Optimizing a nanobody against the CXXX repeat peptide modification system protein of Clostridium senegalense

This site poses a mixed chemical problem. Greasy and aromatic side chains on the target's helices lie among many acidic residues and a few lysines, so a binder has to fill an oily surface while placing its charges with care. The binder here is a nanobody, which makes contact mainly through three loops, CDR1, CDR2 and CDR3. All structures and binding effects below come from computation; none has been measured.

Target sequence: MKVMGYIDTYEKNKILVIYEKMLALKELSYSVEDYVDNKEEKNSLIKSIKLDFSNEEINYEKNWNELIKKYNWKIDSSENLILNFNDNTVLIKE

Starting nanobody sequence: QVQLVESGGGLVQSGDSLRLSCTASGRPVGHQNMGWYRQAPGKRRELVADIDWLGWTDYADSVKGRFTISRDNTKDTVYLQMNSLKPEDTAVYYCNAKNRARNEDYWGKGTQVTVSS

Computed backbone of the complex, before any changes:
């Protein structure tokens, strides 16, 4: 892993909120599978959750792209960027 | 650019199993959604299975319970375990990597799977 830089707490929190929402949507889908008995209702809820998840993936990438531009990191995409939420370090998988 | 290389296809009999592998190279694919599509002669290409970068899976109804997709992000590799194969599963299987936020869509060259009765 290589250190790309550091971001401030405001920037970190923006990424963290999106990441946590994506994980919550995934967990919600498991609960729907387990506890919703009606097949049509279950399928409709799962489809809605997956759509919301896909939209949050877009928001995640958008926020990373703003940081790449702001800090002038010389990379093509956020694809392997990793944020350390404890110390705000941004790493890249080589 | 991302290059996708499939392996594991072949000729098998009905009821057999096969495991397909797809390795991505060139640019890292850590946040790519990856998957398998198939195309039989005269038919449109259809989704078989996909897996997102957080591990969430989806399957075509025709393969649920028989096929399992998995990924190893440390090797940039996605797998398709195909059990209880049927002649209807005969197709060219294509590996795919997508990022919708960047409008990116990469395809492998495909690997032939032929299931005889």
């Amino acid at each position: 892993m290589k250190v790309m830089g550091y971001i401030d707490t405001y920037e970190k929190n923006k990424i963290l909120v999106i990441y946590e929402k994506m994980l919550a949507l995934k967990e919600l889908s498991y609960s729907v599978e387990d506890y919703v008995d009606n097949k049509e209702e279950k399928n409709s809820l799962i489809k809605s959750i997956k759509l919301d998840f896909s939209n949050e993936e877009i928001n995640y990438e958008k926020n990373w792209n703003e940081l790449i531009k702001k800090y002038n990191w010389k990379i093509d995409s956020s694809e392997n960027l990793i944020l350390n939420f404890n110390d705000n370090t941004v790493l890249i998988k080589e | 650019q991302v290059q996708l290389v499939e392996s594991g296809g072949g000729l098998v009999q009905s009821g057999d199993s096969l495991r397909l592998s797809c390795t991505a190279s060139g640019r890292p694919v850590g946040h790519q959604n990856m998957g398998w599509y198939r195309q039989a002669p005269g038919k449109r290409r259809e989704l078989v299975a996909d897996i997102d970068w957080l591990g969430w899976t989806d399957y075509a109804d025709s393969v649920k319970g028989r096929f399992t997709i998995s990924r190893d992000n440390t090797k940039d590799t996605v797998y398709l375990q195909m059990n209880s194969l049927k002649p209807e599963d005969t197709a060219v299987y294509y590996c795919n990597a997508k990022n919708r936020a960047r409008n990116e869509d990469y395809w492998g060259k495909g690997t032939q799977v032929t299931v005889s009765s």

Numbering runs sequentially along each chain and follows no antibody scheme. In the starting model, CDR2 covers the oily patch: Trp53 and Leu54 rest on the target's Tyr19 and Met22, and Trp56 on its Phe53. CDR1 and CDR3 face the acidic residues, chiefly the target's Glu61 and Glu79. Each variant below is built on the parent sequence, meaning the best design so far.

1. The mutation is phenylalanine in place of Gln32, in CDR1. Gln32 lies against the target's Glu79 and hydrogen-bonds to it. For phenylalanine at 32, predicted binding to the target is lower, and the parent sequence stays. The model no longer places the new side chain with confidence. Phenylalanine cannot replace the hydrogen bond to an acid, which probably contributes.

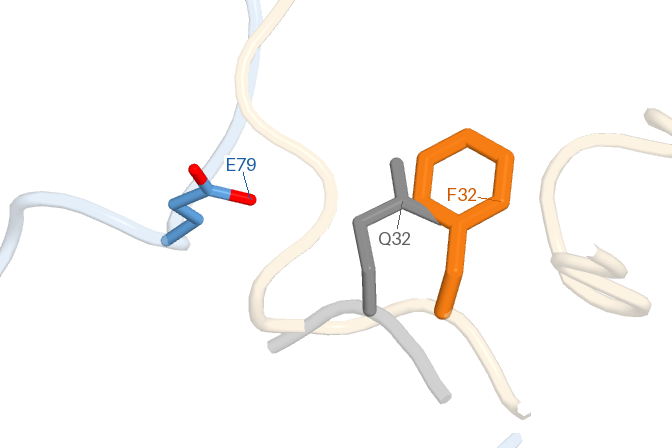
Phenylalanine (orange) in place of Gln32 (gray), with the target's Glu79 in blue. These views use one predicted model apiece and draw its polar contacts as dashes; the text follows the consensus of the predictions, so the two can differ.

2. Four mutations come together: alanine in place of Pro28, asparagine in place of Gln32, asparagine in place of Leu54 and leucine in place of Gly55. Pro28 touches the target's Asn80, and Gln32 its Glu79. Leu54 sits among Tyr19, Met22 and Phe53, with a backbone hydrogen bond to Lys26, which Gly55 only grazes. In terms of binding the target, this combination presumably makes the binder inferior to the parent sequence, which is kept. None of the four has a reliable placement. Polar asparagine seems a poor match for Leu54's oily surroundings, but the effects cannot be separated.

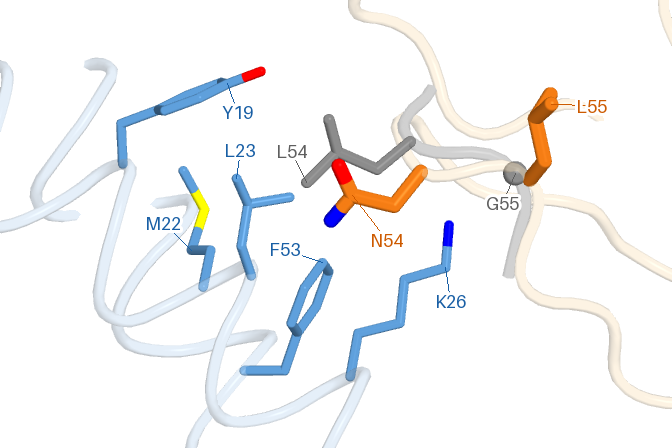
Asparagine in place of Leu54 and leucine in place of Gly55, laid onto the earlier design's pose, near the target's Tyr19, Met22, Leu23, Lys26 and Phe53.

3. This variant has aspartate in place of Val29, leucine in place of Asn33, alanine in place of Asp52 and phenylalanine in place of Leu54. Val29 and Asn33 make only slight contact, with the target's Glu79 and Glu57. Asp52 touches Phe53 but lies near Glu57, a like charge. Leu54 fills the oily patch. The quadruple form of the binder is predicted to grip the target less tightly, so the parent sequence carries on. The new contacts cannot be read with any certainty. Aspartate at 29 would add negative charge near Glu79, one plausible cost among four changes.

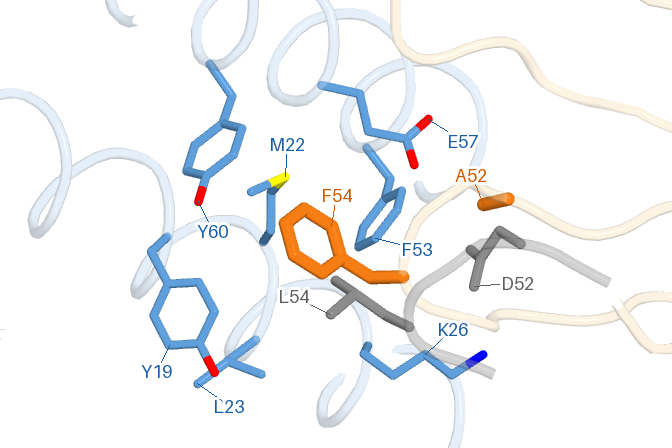
Phenylalanine in place of Leu54 and alanine in place of Asp52, with the target's Tyr19, Met22, Leu23, Lys26, Phe53, Glu57 and Tyr60.

4. Here serine replaces Pro28, phenylalanine replaces Gln32, leucine replaces Trp56 and threonine replaces Arg102. Trp56, in CDR2, covers the target's Lys26, Ser29, Ile49, Lys50 and Phe53. Arg102, in CDR3, forms salt bridges with Glu61 and Glu79. Pro28 and Gln32 touch Asn80 and Glu79. For this combination, predicted binding to the target is lower, and the parent sequence is unchanged. The model gives no dependable view of the new residues. Losing arginine's positive charge beside two acids is a likely handicap, though not an isolated one.

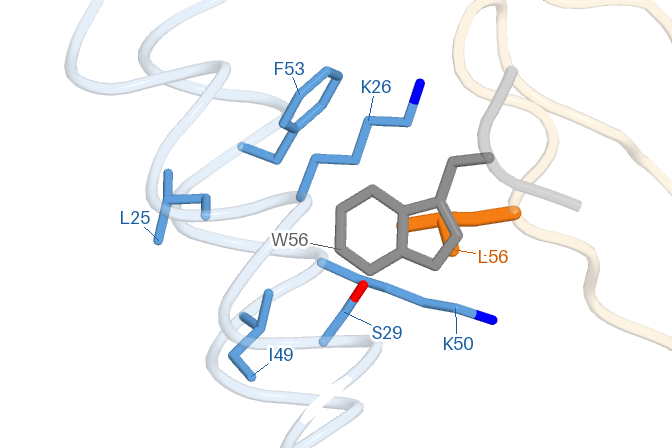
Leucine in place of Trp56, with the target's Leu25, Lys26, Ser29, Ile49, Lys50 and Phe53.

5. The single mutation is proline in place of Leu54, which in the parent sequence touches the target's Tyr19, Met22 and Phe53 and makes a backbone hydrogen bond to Lys26. In terms of binding the target, proline at 54 presumably makes the binder inferior to the parent sequence, which remains. Where proline would settle is unclear. Its rigid ring restricts the backbone, which may disturb the loop here.

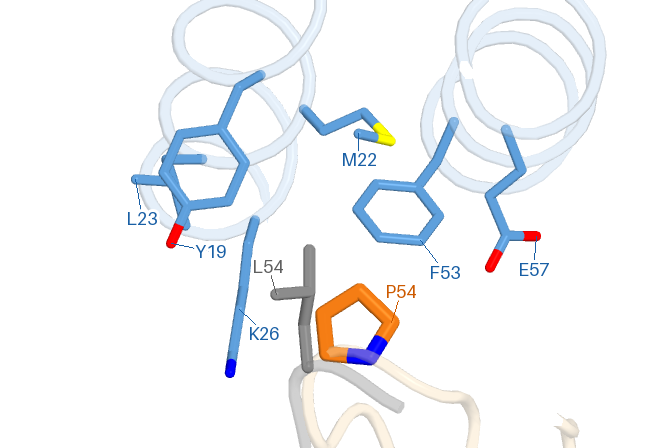
Proline in place of Leu54, laid onto the earlier design's pose, near the target's Tyr19, Met22, Leu23, Lys26, Phe53 and Glu57.

6. Lysine replaces Arg27, tyrosine replaces Leu54, proline replaces Gly55 and asparagine replaces Arg100. Arg27 forms a salt bridge with the target's Glu79, and Leu54 sits in the oily patch. Gly55 and Arg100 are at the edge of contact, near Lys26 and Ser54. This form of the binder is expected to grip the target less tightly, and the parent sequence is retained. The modelled contacts are too uncertain to interpret. Tyrosine is bulkier and more polar than leucine, so it may suit position 54 poorly, but four changes share the result.

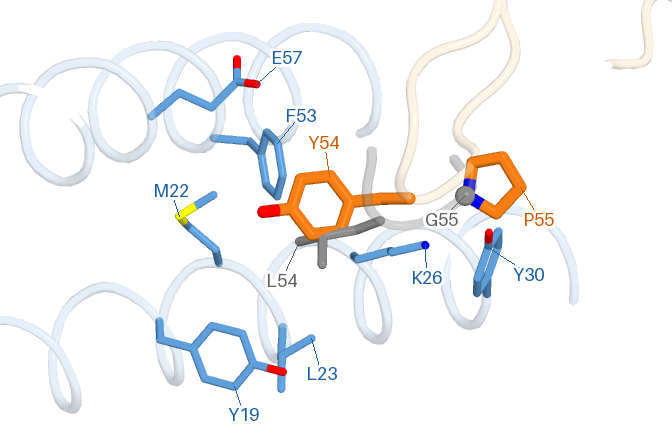
Tyrosine in place of Leu54 and proline in place of Gly55, with the target's Tyr19, Met22, Leu23, Lys26, Tyr30, Phe53 and Glu57.

7. The mutation is lysine in place of Asn103, a CDR3 residue with no steady contact to the target. For lysine at 103, predicted binding to the target is lower, and the parent sequence stands. The new side chain has no trustworthy position either, and the contacts offer no explanation.

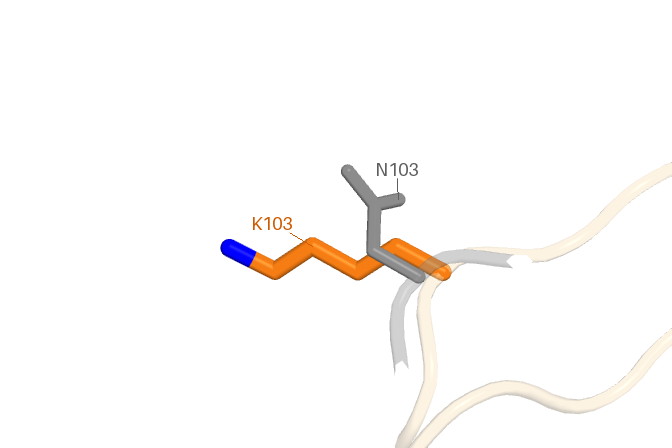
Lysine in place of Asn103, with no target residue close enough to be drawn.

8. Four mutations arrive together: arginine in place of His31, leucine in place of Asp52, phenylalanine in place of Trp56 and arginine in place of Asn99. His31 hydrogen-bonds around the target's Ser78 and Glu79. Asp52 touches Phe53 near the like-charged Glu57, Trp56 covers the Lys26 to Phe53 surface, and Asn99 grazes Glu61. In terms of binding the target, the combination presumably makes the binder far superior to the parent sequence, and it becomes the new parent. Arg31 now pairs with Glu61 and Arg99 with Glu79; Leu52 keeps Phe53, and Phe56 keeps its predecessor's contacts and adds Leu25. Opposite charges facing the acids probably help, but no single change can claim the gain.

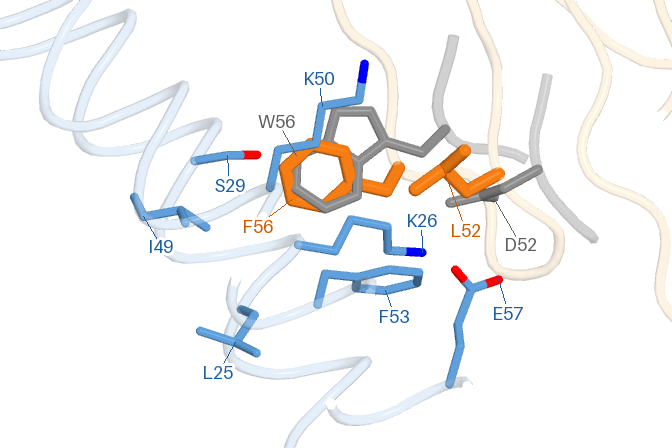
Phenylalanine in place of Trp56 and leucine in place of Asp52, with the target's Leu25, Lys26, Ser29, Ile49, Lys50, Phe53 and Glu57.

9. Serine replaces Pro28, which has no steady contact in the new parent. The serine form of the binder is predicted to grip the target far less tightly, so it is set aside. Ser28 only brushes the target's Asn80 and Lys93, while contacts elsewhere disappear, including the salt bridge from Lys64 to Glu33. Serine is more flexible than proline, which may loosen CDR1, though the contacts do not account for so large a drop.

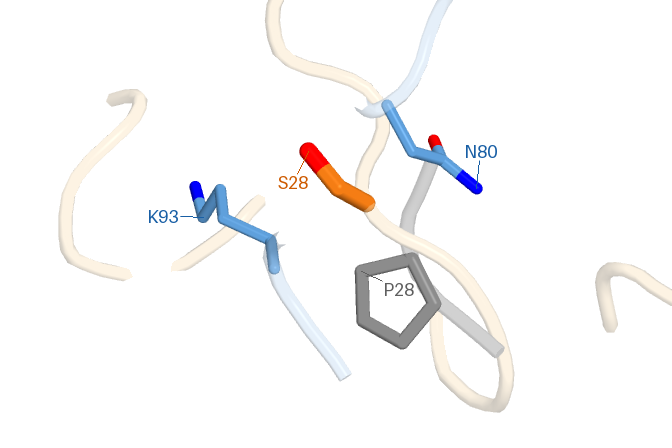
Serine in place of Pro28, with the old binder laid onto the new pose, near the target's Asn80 and Lys93.

10. Leucine replaces Trp53, the CDR2 residue resting on the target's Tyr19, Met22 and Tyr60. For leucine at 53, predicted binding to the target is far lower, and the parent sequence holds. Leu53 still reaches Met22 and Tyr60 and gains Phe53 and Glu57, but loses Tyr19. Leucine is smaller and has no aromatic ring, so it probably covers this tyrosine-rich patch less well.

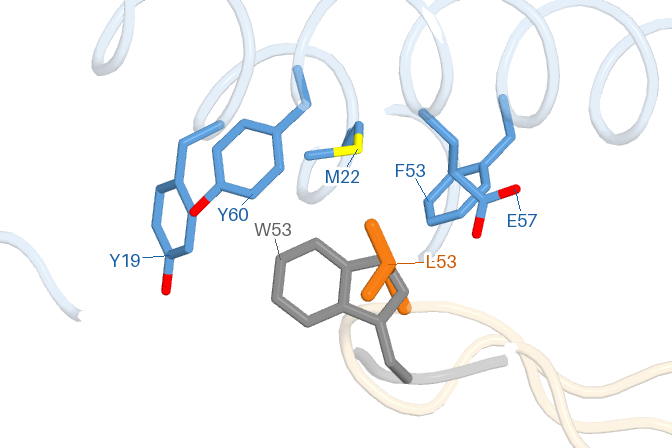
Leucine in place of Trp53, with the target's Tyr19, Met22, Phe53, Glu57 and Tyr60.

11. Phenylalanine replaces Leu54, now alone. Leu54 touches the target's Tyr19, Met22, Leu23 and Phe53 and keeps its backbone hydrogen bond to Lys26. In terms of binding the target, phenylalanine at 54 presumably makes the binder far inferior to the parent sequence, which is kept. The model cannot settle the new ring. Both side chains are oily, so size and shape are the likelier problem.

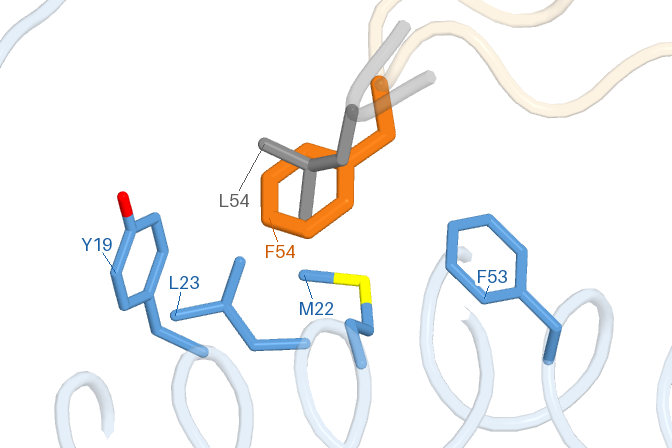
Phenylalanine in place of Leu54, with the target's Tyr19, Met22, Leu23 and Phe53.

12. Lysine replaces Arg99, the CDR3 residue that forms a salt bridge with the target's Glu79. The lysine form of the binder is predicted to grip the target more tightly, and it becomes the parent sequence. Lys99 keeps the salt bridge and lies closer against Glu79, while Pro28 regains contact with Asn80 and adds Lys93 and Glu94. The positive charge is preserved on a slimmer side chain, which may ease the fit.

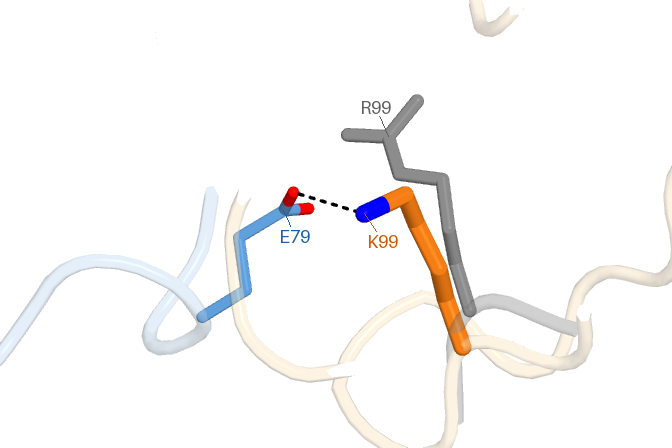
Lysine in place of Arg99, with the target's Glu79.

13. Tryptophan replaces Val29, whose backbone hydrogen-bonds to the target's Lys93. For tryptophan at 29, predicted binding to the target is far lower, and the parent sequence stays. Trp29 merely skims Asn80 and Lys93. Arg27 gains a salt bridge with Asp76, but Pro28 loses Asn80 and the binder's Asp50 loses its salt bridge with Lys50. Tryptophan's bulk probably disturbs CDR1.

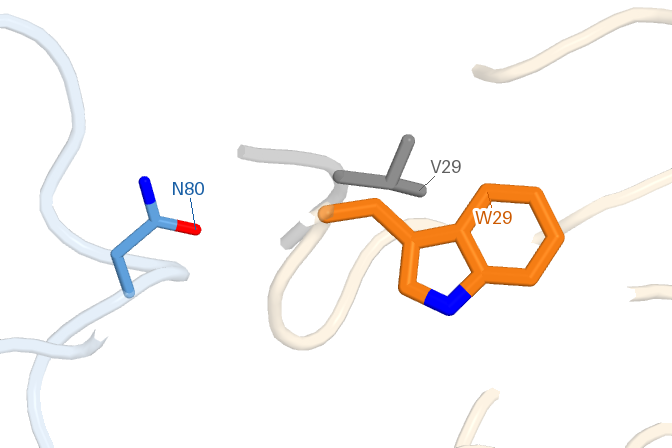
Tryptophan in place of Val29, with the target's Asn80.

14. Serine replaces Pro28, serine replaces Gly30, leucine replaces Arg31 and leucine replaces Trp53. Pro28 touches the target's Asn80, Lys93 and Glu94; Gly30 makes backbone hydrogen bonds to Glu79 and Asn80; Arg31 pairs with Glu61; Trp53 covers Tyr19, Met22 and Tyr60. In terms of binding the target, the combination presumably makes the binder far inferior to the parent sequence, which continues. Ser28 has no steady contact, Ser30 and Leu31 barely reach the target, and Leu53 meets only Phe53 and Glu57. Leucine cannot pair with Glu61, a probable part of a shared loss.

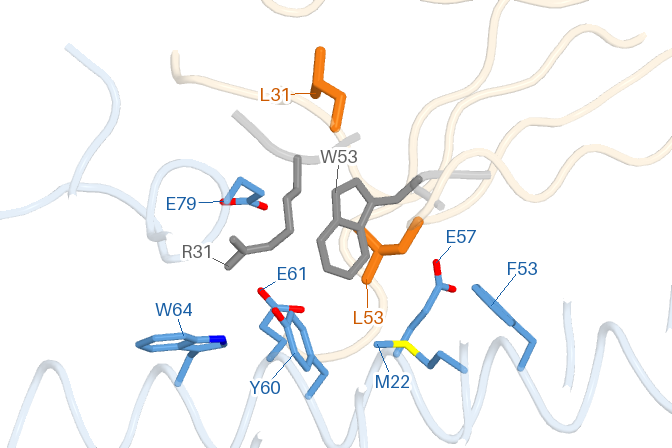
Leucine in place of Trp53 and leucine in place of Arg31, with the target's Met22, Phe53, Glu57, Tyr60, Glu61, Trp64 and Glu79.

15. Isoleucine replaces Arg31, valine replaces Leu52, valine replaces Ala101 and threonine replaces Arg102. Arg31 pairs with the target's Glu61, and Arg102 with Asp76 and Glu79. Leu52 touches Lys50 and Phe53, and Ala101 fits against Glu61, Ser78 and Glu79. This form of the binder is expected to grip the target far less tightly, leaving the parent sequence in place. No new contact is modelled reliably. Two positive charges vanish from an acidic area, a likely but unisolated cause.

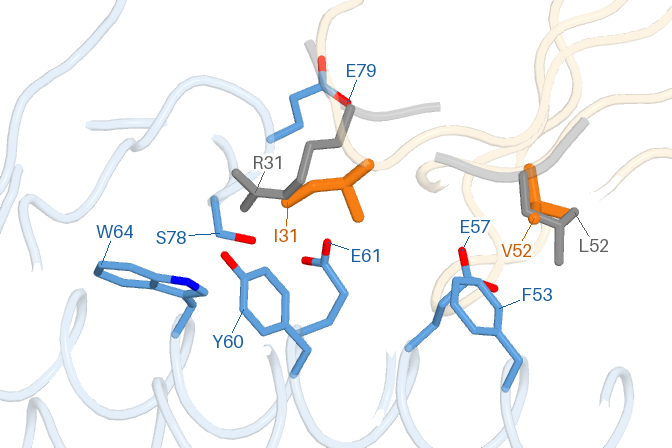
Isoleucine in place of Arg31 and valine in place of Leu52, with the target's Phe53, Glu57, Tyr60, Glu61, Trp64, Ser78 and Glu79.

16. Glutamine replaces Pro28, which touches the target's Asn80, Lys93 and Glu94. For glutamine at 28, predicted binding to the target is far lower, and the parent sequence is not replaced. Gln28 turns to Asp76 and Ser77, and the backbone hydrogen bonds from Val29 to Lys93 and from Gly30 to Glu79 are lost. Glutamine lacks proline's rigidity, which may let CDR1 shift.

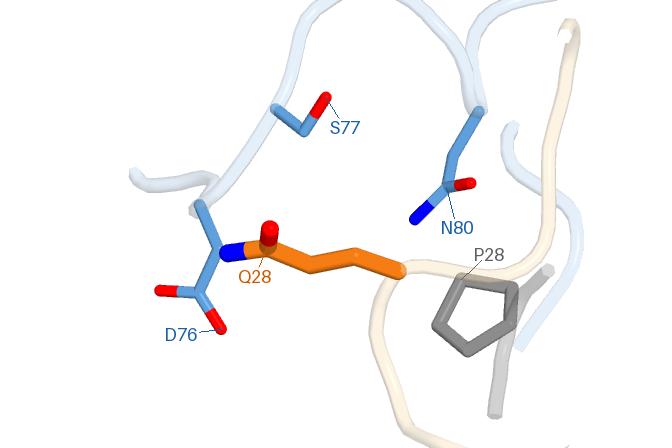
Glutamine in place of Pro28, with the old binder laid onto the new pose, near the target's Asp76, Ser77 and Asn80.

The best design overall is the variant from paragraph 12, carrying Arg31, Leu52, Phe56 and Lys99. Its binding is predicted to be far stronger than that of the starting nanobody.

Final nanobody sequence: QVQLVESGGGLVQSGDSLRLSCTASGRPVGRQNMGWYRQAPGKRRELVADILWLGFTDYADSVKGRFTISRDNTKDTVYLQMNSLKPEDTAVYYCNAKKRARNEDYWGKGTQVTVSS

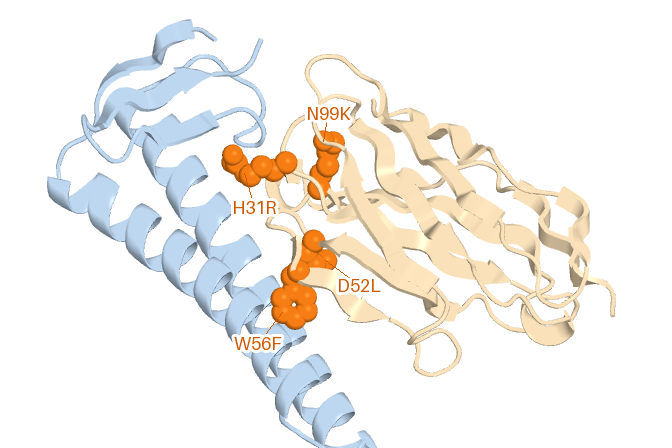
The whole final complex, with the target in pale blue, the binder in pale orange and the side chains that differ from the start as orange spheres.

What this target wants from a binder

The predictions favor an oily CDR2 flanked by positive charge. At 54, leucine is the side chain to keep: proline and phenylalanine each lose when tried alone, and asparagine and tyrosine lose in company. At 53, tryptophan is favored over leucine. Leucine at 52 and phenylalanine at 56 belong to the best design, but they arrived with other changes, so their own worth is unproven.

Facing the target's Glu61 and Glu79, the predictions favor positive side chains. Lysine beats arginine at 99 in a direct comparison. Arginine at 31 and 102 looks useful, though its replacements were tested only in groups. In CDR1, proline at 28 is worth keeping, since serine and glutamine each lose alone, and tryptophan at 29 is best avoided. Charge by itself is no guarantee: lysine at 103, away from any steady contact, is also predicted to weaken binding.